Student: What is the target, and where is the site?

Tutor: It is pyruvate kinase from Kurthia, possibly just one domain. The site combines a helical stretch with nearby strands and loops, both rich in acidic and hydrophobic residues.

Student: The target sequence is: MKAIVDRFELCLVVIELEDGTTQDIPRSQCPDEIEVGQAIDIAEDGTITIDEARTQTLQEEIDELADDLFEE

The starting nanobody, numbered sequentially rather than by an antibody scheme, is: QVQLVESVGGLVQPGDSLRLSCAASGPGFDRSLMAWFRQVPGKEREFVSHIDLYGRTKYADSVEGRFTISRDSAKRTVYLQMNTLAPEDTAAYYCAAYELYRRGGELGVASISWGQGTLVTVSS

Predicted starting complex, target first:
Amino acid sequence: MKAIVDRFELCLVVIELEDGTTQDIPRSQCPDEIEVGQAIDIAEDGTITIDEARTQTLQEEIDELADDLFEE
Amino acid sequence: QVQLVESVGGLVQPGDSLRLSCAASGPGFDRSLMAWFRQVPGKEREFVSHIDLYGRTKYADSVEGRFTISRDSAKRTVYLQMNTLAPEDTAAYYCAAYELYRRGGELGVASISWGQGTLVTVSS
């Protein structure tokens, strides 16, 4: 299952699924280095891993948006 | 929507340093692009710097090398460290939050919030 980290709330990580819905995951179930904006994969056994390639793609999309917003 | 409150600016001499802060409250800080703008009276508001949700930064040519933007997620605060200030840096400085969203996979801006503005004066 694929998701993006939306925000942190106390001891929960709020994630957004591909269909636009959100779920709450205990922060203790996430890798220590988890951060807002990262793409993650949730295995069938509940194991959460950071998808670095997809995260880089998301970062490139942010770069394109920022270029449009903040033209010099 | 994020609410933003900037620190008090100041009057400084050329060559001085000054650090501005922008405290955020309400939801959405973590998913926002944070930016600083400045405005000299009678001119259009000018981009100074931005920092994205991953901590990556960009600067206008006029301030690169002298100004540093940073963010602290625990304190929900964005900073602008201004070094080697010159009279041309005199302006009202504004903090802005561009709250992002994805709709059908497309990335966009849901809202833009602005601070009240704070005056920085560098004497000539």
């Amino acid at each position: 299952m694929k998701a993006i980290v939306d925000r942190f709330e106390l001891c929960l990580v709020v994630i957004e699924l591909e269909d636009g819905t959100t779920q709450d995951i205990p922060r203790s179930q996430c890798p220590d280095e988890i951060e807002v904006g990262q793409a993650i994969d949730i295995a069938e056994d509940g194991t959460i891993t950071i998808d670095e390639a997809r995260t880089q793609t998301l970062q490139e999309e942010i770069d394109e948006l920022a270029d449009d917003l903040f033209e010099e | 929507q994020v609410q933003l409150v900037e620190s008090v600016g100041g009057l400084v001499q050329p060559g001085d340093s000054l650090r501005l802060s922008c405290a955020a409250s309400g939801p959405g800080f973590d998913r926002s692009l944070m930016a600083w703008f400045r405005q000299v009276p009678g001119k259009e508001r000018e981009f100074v710097s931005h920092i994205d949700l991953y901590g990556r930064t960009k600067y206008a040519d006029s301030v690169e090398g002298r100004f540093t933007i940073s963010r602290d997620s625990a304190k929900r605060t964005v900073y602008l460290q201004m070094n080697t200030l010159a009279p041309e840096d005199t302006a009202a400085y504004y903090c802005a939050a561009y709250e992002l969203y994805r709709r059908g996979g497309e990335l966009g801006v849901a809202s833009i919030s602005w601070g009240q503005g704070t005056l920085v004066t560098v004497s000539s």

Tutor: All structures and binding changes here are computed, and none is confirmed by measurement.

Student: The first trial is L53E+Y98W+L100N. On the binder, Leu53 contacts target Val36 and Ile62, Tyr98 meets Leu69 and Phe70, and Leu100 grazes Ile62 and Leu65.

Tutor: It ranks lower than the start, with no reliable pose. Polar groups may suit these hydrophobic partners poorly.

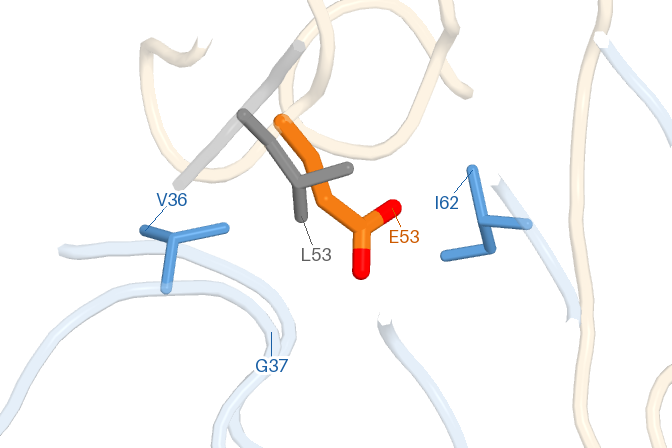
L53E near target Val36 and Ile62, with the old side chain gray, the new one orange and target residues blue. Each close-up shows one of several predicted models, with close polar atoms joined by dashes; the description keeps to bonds found in a majority of the models.

Student: What about Y54H+Y98W? Binder Tyr54 rests against target Gly37 and Gln59, hydrogen-bonding to the Gly37 backbone.

Tutor: The pair is predicted to weaken binding. Its placement is uncertain, so contacts cannot explain why.

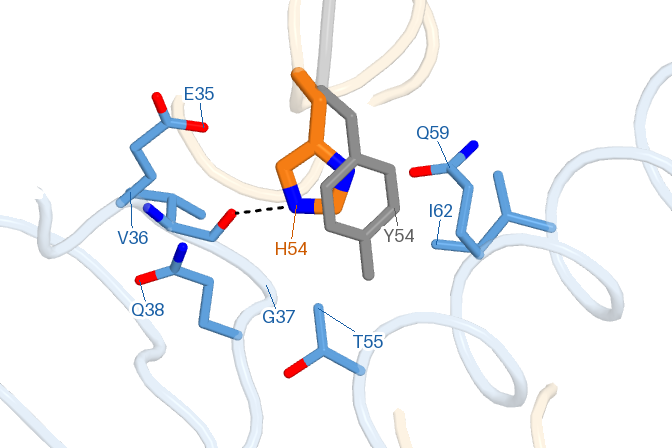
Y54H near target Gly37 and Gln59.

Student: Next is D52K+Y59E+Y98H+L100F. Binder Asp52 touches target Ile62, close to the like-charged Asp63; binder Tyr59 has no stable partner.

Tutor: This is computed to be unfavorable, without a dependable pose. Any benefit from reversing the charge at 52 is hidden among the other edits.

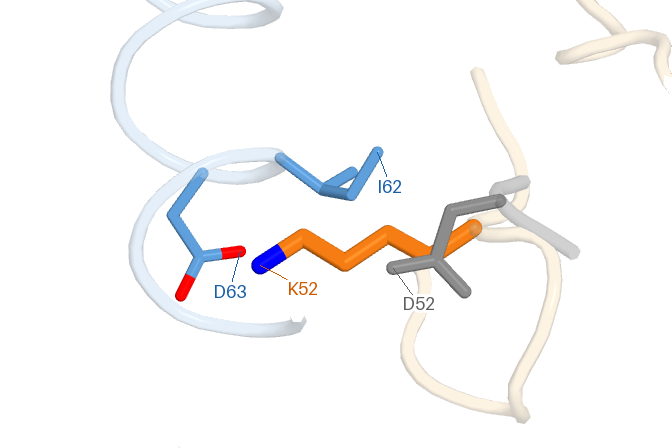
D52K overlaid on the starting pose, beside target Ile62 and Asp63.

Student: And R31K+Y54R+L107G? Binder Arg31 forms a salt bridge with target Asp6, and Leu107 lies against target Glu61, Ile62 and Leu65.

Tutor: It ranks far lower and has no clear placement. Glycine removes a hydrophobic side chain, one plausible cost.

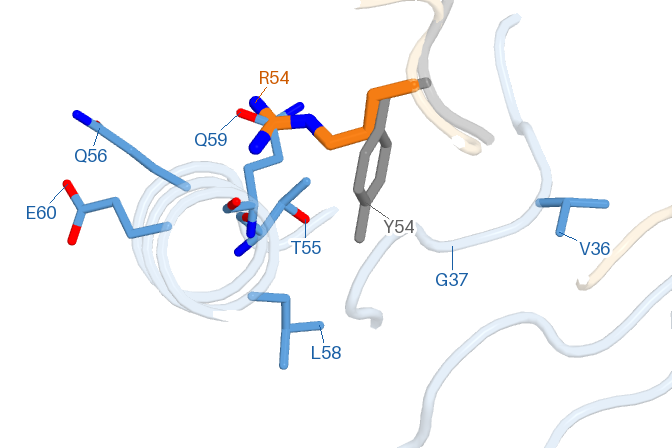
Y54R overlaid on the starting pose, near target Gly37 and Gln59.

Student: How about D30M+H50Q+Y54T+Y59K? Binder Asp30 touches target Arg7 and Val36, and His50 touches target Phe70.

Tutor: Binding is predicted to weaken. The pose is unresolved, though losing the rings at 50 and 54 could reduce packing.

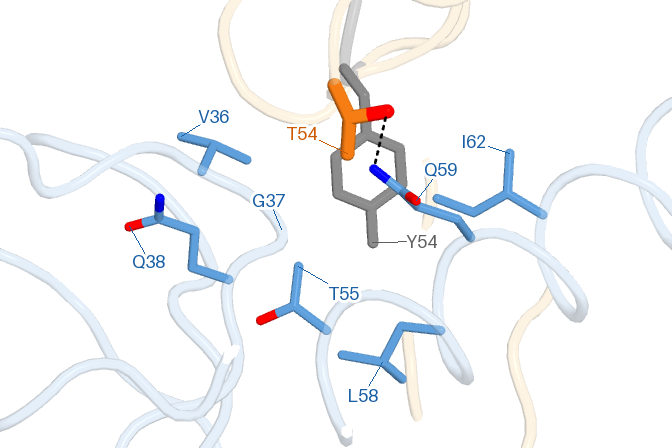
Y54T near target Val36, Gly37 and Gln59.

Student: Then D52T+Y54H+Y98W+Y101R, where binder Tyr101 has no regular contact?

Tutor: This ranks higher and becomes the current lead. Thr52 keeps target Ile62, and Trp98 keeps Leu69 and Phe70. His54 meets Gln59 and Ile62 and hydrogen-bonds to Asp63, while Arg101 has no steady partner. Since Y54H+Y98W alone ranks lower, D52T, Y101R or both seem necessary, perhaps by easing repulsion from this acidic target.

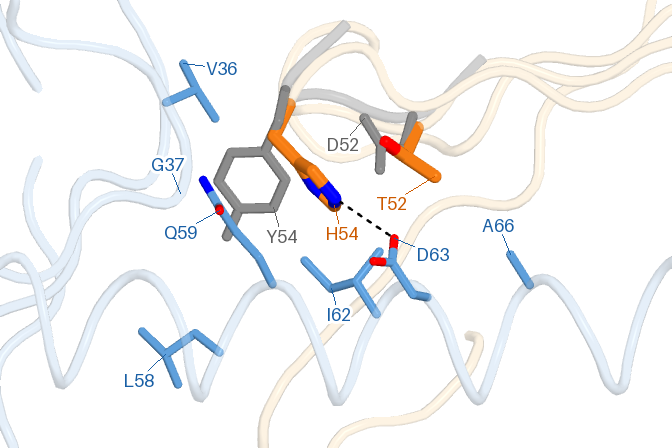
Y54H and D52T near target Gln59, Ile62 and Asp63.

Student: From that lead, what does L33M+R102V+L107K do? Binder Leu33 touches target Ala66, and Arg102 pairs with target Glu61.

Tutor: It is computed to be strongly unfavorable, and no trustworthy pose emerges. Lysine may fit badly where leucine covers target Ile62 and Leu65.

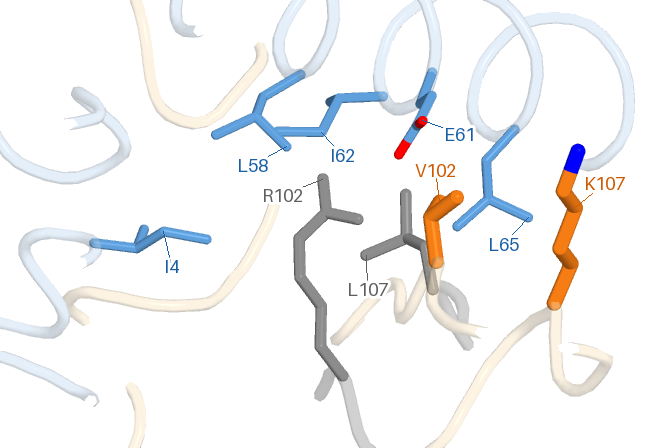
R102V and L107K overlaid on the lead's pose, near target Glu61, Ile62 and Leu65.

Student: And L33W+H54R, replacing the binder residues that meet target Ala66 and Asp63?

Tutor: That ranks much lower, with the pose in doubt. Tryptophan might crowd the helix, or arginine might not reproduce histidine's fit.

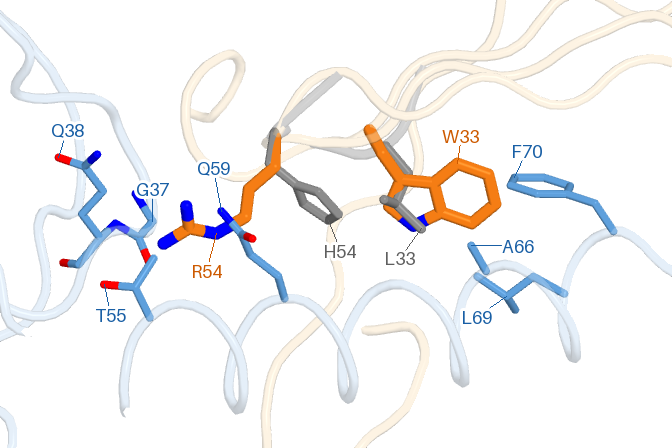
H54R and L33W overlaid on the lead's pose, near target Gln59, Ala66 and Phe70.

Student: What of D30S+H50S+R56S+W98D? Binder Arg56 bridges to target Asp63 and Asp67, while His50 and Trp98 both touch Phe70.

Tutor: A large weakening is predicted, with no settled pose. Removing two rings and a positive charge probably costs both packing and attraction.

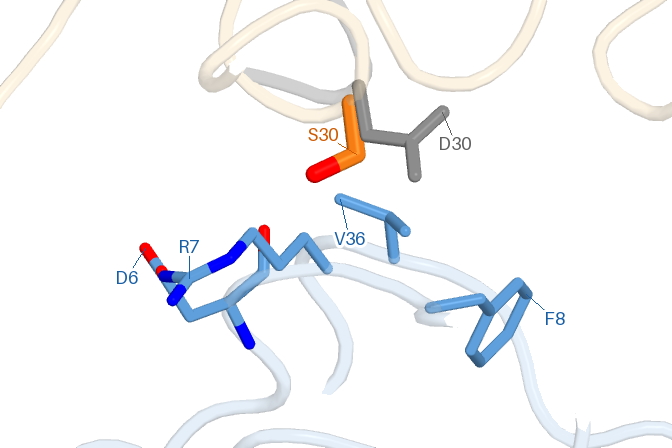
D30S overlaid on the lead's pose, near target Arg7 and Val36.

Student: Now R102L alone, replacing the arginine that pairs with target Glu61?

Tutor: It is predicted to strengthen binding and is carried forward. Leu102 settles against target Ile4 and Glu16, its backbone hydrogen-bonding to Glu16. Binder Arg31 gains a salt bridge to Glu16, and Arg101 one to Asp6, although Leu107 loses Glu61 and Leu65. CDR3 apparently trades helix contacts for a better fit on the strands.

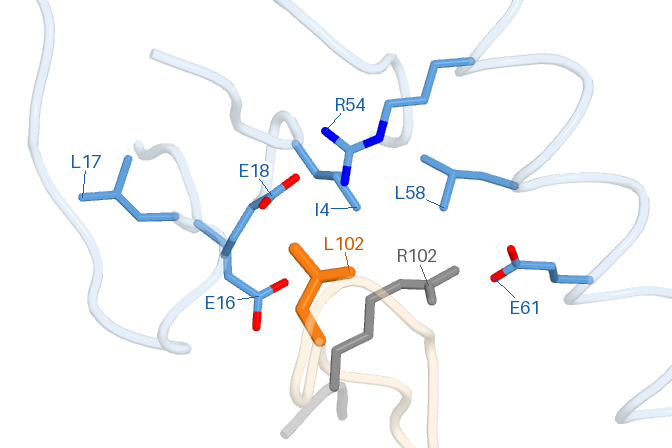
R102L among target Ile4, Glu16 and Glu61.

Student: What about P27Q+L53P? Binder Pro27 has no lasting contact, and Leu53 now touches target Ile62.

Tutor: The pair ranks higher, becoming the current lead. Gln27 lies against target Arg7 and hydrogen-bonds to it, while Pro53 only brushes Ile62. The new bond may account for the gain, but neither edit is isolated.

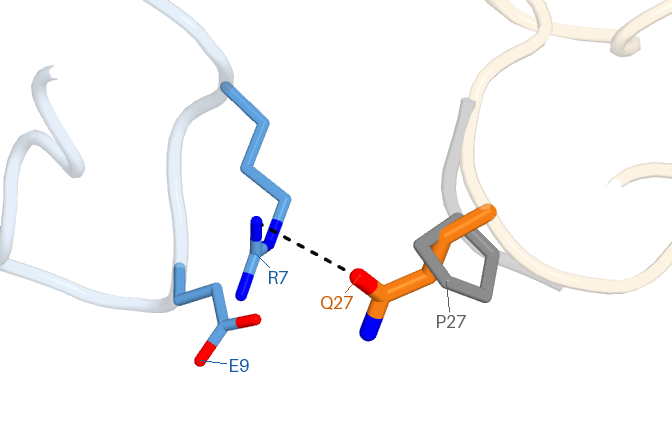
P27Q near target Arg7 and Glu9.

Student: Next comes W98A+L102R+R103K. Binder Trp98 covers target Leu69 and Phe70, Leu102 meets Ile4 and Glu16, and Arg103 has no fixed partner.

Tutor: This is computed to be unfavorable. Ala98 scarcely reaches Leu69, Arg102 returns to Glu61, and binder Arg101 loses Asp6. Both helix packing and strand contacts appear to suffer.

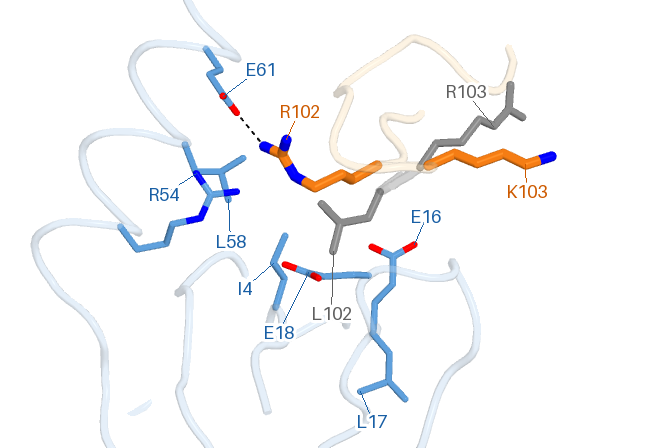
L102R and R103K near target Ile4, Glu16 and Glu61.

Student: And L33I+T57S+E106I? Binder Leu33 now touches target Ile62 and Ala66; the other two make no steady contact.

Tutor: Binding is predicted to strengthen, so this becomes the current lead. Ile33 adds target Phe70, while Ser57 and Ile106 find no partners. Better packing could explain it, as could removing a negative charge facing an acidic target.

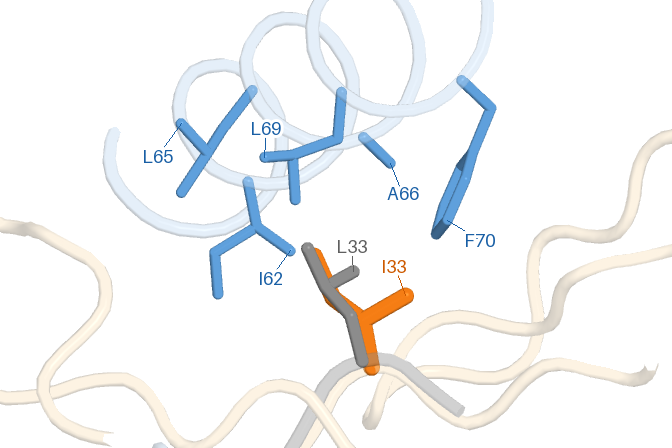
L33I near target Ile62, Ala66 and Phe70.

Student: How does D30I+V109E fare? Binder Asp30 touches target Val36, and Val109 touches target Leu69.

Tutor: It ranks far lower. Ile30 retains Val36, but Glu109 leaves Leu69, and binder Arg101 loses its bridge to Asp6. Glutamate is probably a poor partner for leucine, though D30I may contribute.

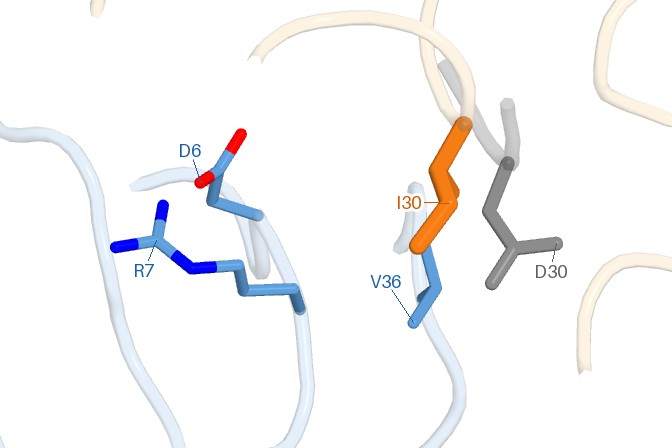
D30I near target Asp6, Arg7 and Val36.

Student: Then Q27P+P53N+L102R, at the binder positions meeting target Arg7, Ile62 and the Ile4–Glu16 patch?

Tutor: The set is computed to be very unfavorable. Pro27 loses Arg7, and Asn53 only skims Ile62. Arg102 turns to target Leu58 and Glu61, while binder Arg31 and Arg101 lose their salt bridges. Again, arginine at 102 seems to draw CDR3 off the strands.

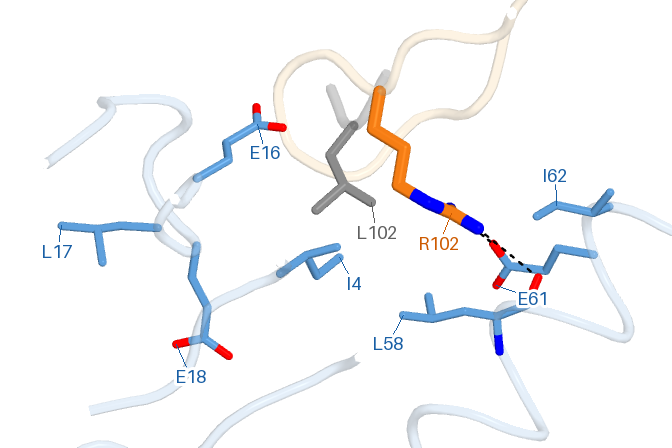
L102R near target Glu16, Leu58 and Glu61.

Student: What about R101N? Binder Arg101 pairs with target Asp6, though it sits near Arg7.

Tutor: This single edit is predicted to weaken binding sharply. Asn101 holds no contact, and binder Arg31 and Leu102 both lose target Glu16. The salt bridge likely anchors the neighboring interactions.

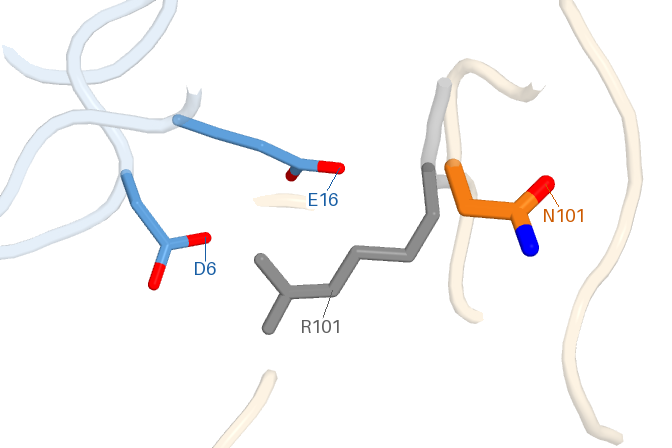
R101N near target Asp6 and Glu16.

Student: And R31I+R56G+L100P? Binder Arg31 bridges to target Asp6 and Glu16, Arg56 touches Asp63, and Leu100 touches Ile62 and Leu65.

Tutor: It ranks much lower. Ile31 touches Asp6 but cannot pair with its charge, Gly56 has no partner, and Pro100 hardly reaches Leu65. Lost attraction and packing probably both matter.

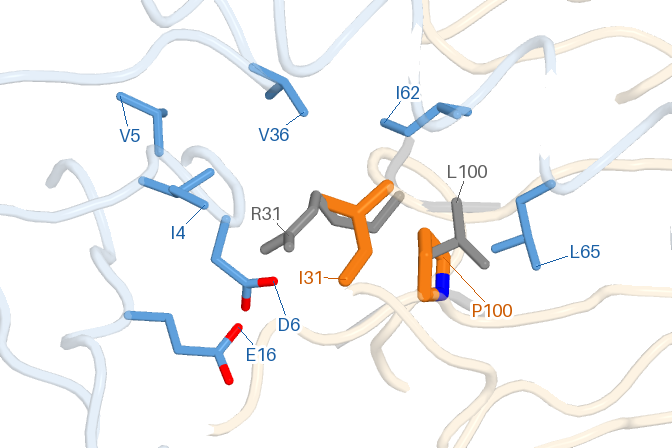
R31I and L100P near target Asp6, Glu16, Ile62 and Leu65.

Student: Which design is best overall?

Tutor: The one carrying P27Q+L33I+D52T+L53P+Y54H+T57S+Y98W+Y101R+R102L+E106I. It ranks far higher than the start, and its predicted interface is confident.

Its sequence is: QVQLVESVGGLVQPGDSLRLSCAASGQGFDRSIMAWFRQVPGKEREFVSHITPHGRSKYADSVEGRFTISRDSAKRTVYLQMNTLAPEDTAAYYCAAWELRLRGGILGVASISWGQGTLVTVSS

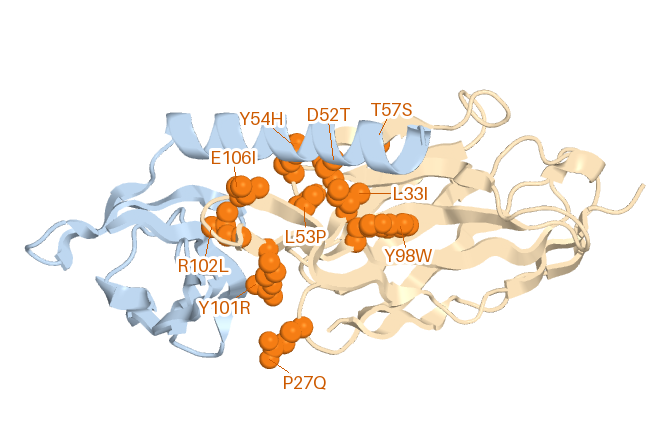
The final complex, with the target pale blue, the binder pale orange and side chains that differ from the start as orange spheres.

Student: So what does this target want from a binder?

Tutor: The predictions favor hydrophobic cover for target Ile62, Leu65, Ala66, Leu69 and Phe70, supplied by binder Ile33, Phe37, Phe47, His50, Trp98, Leu100, Leu107 and Val109. Along the helix's acidic edge, binder His54 and Arg56 meet Asp63, and Lys58 pairs with Asp67.

On the strands, they favor binder arginines at 31 and 101 for target Asp6, with Arg31 also reaching Glu16, and leucine at 102 against Ile4. Binder Gln27 hydrogen-bonds to Arg7, and the backbones of Gly104 and Gly105 bond to Glu18. Only positions 101 and 102 have single-edit evidence.

They suggest avoiding arginine at 102, loss of the positive charges at 31 and 101, and charged or very small side chains against the helix's hydrophobic face.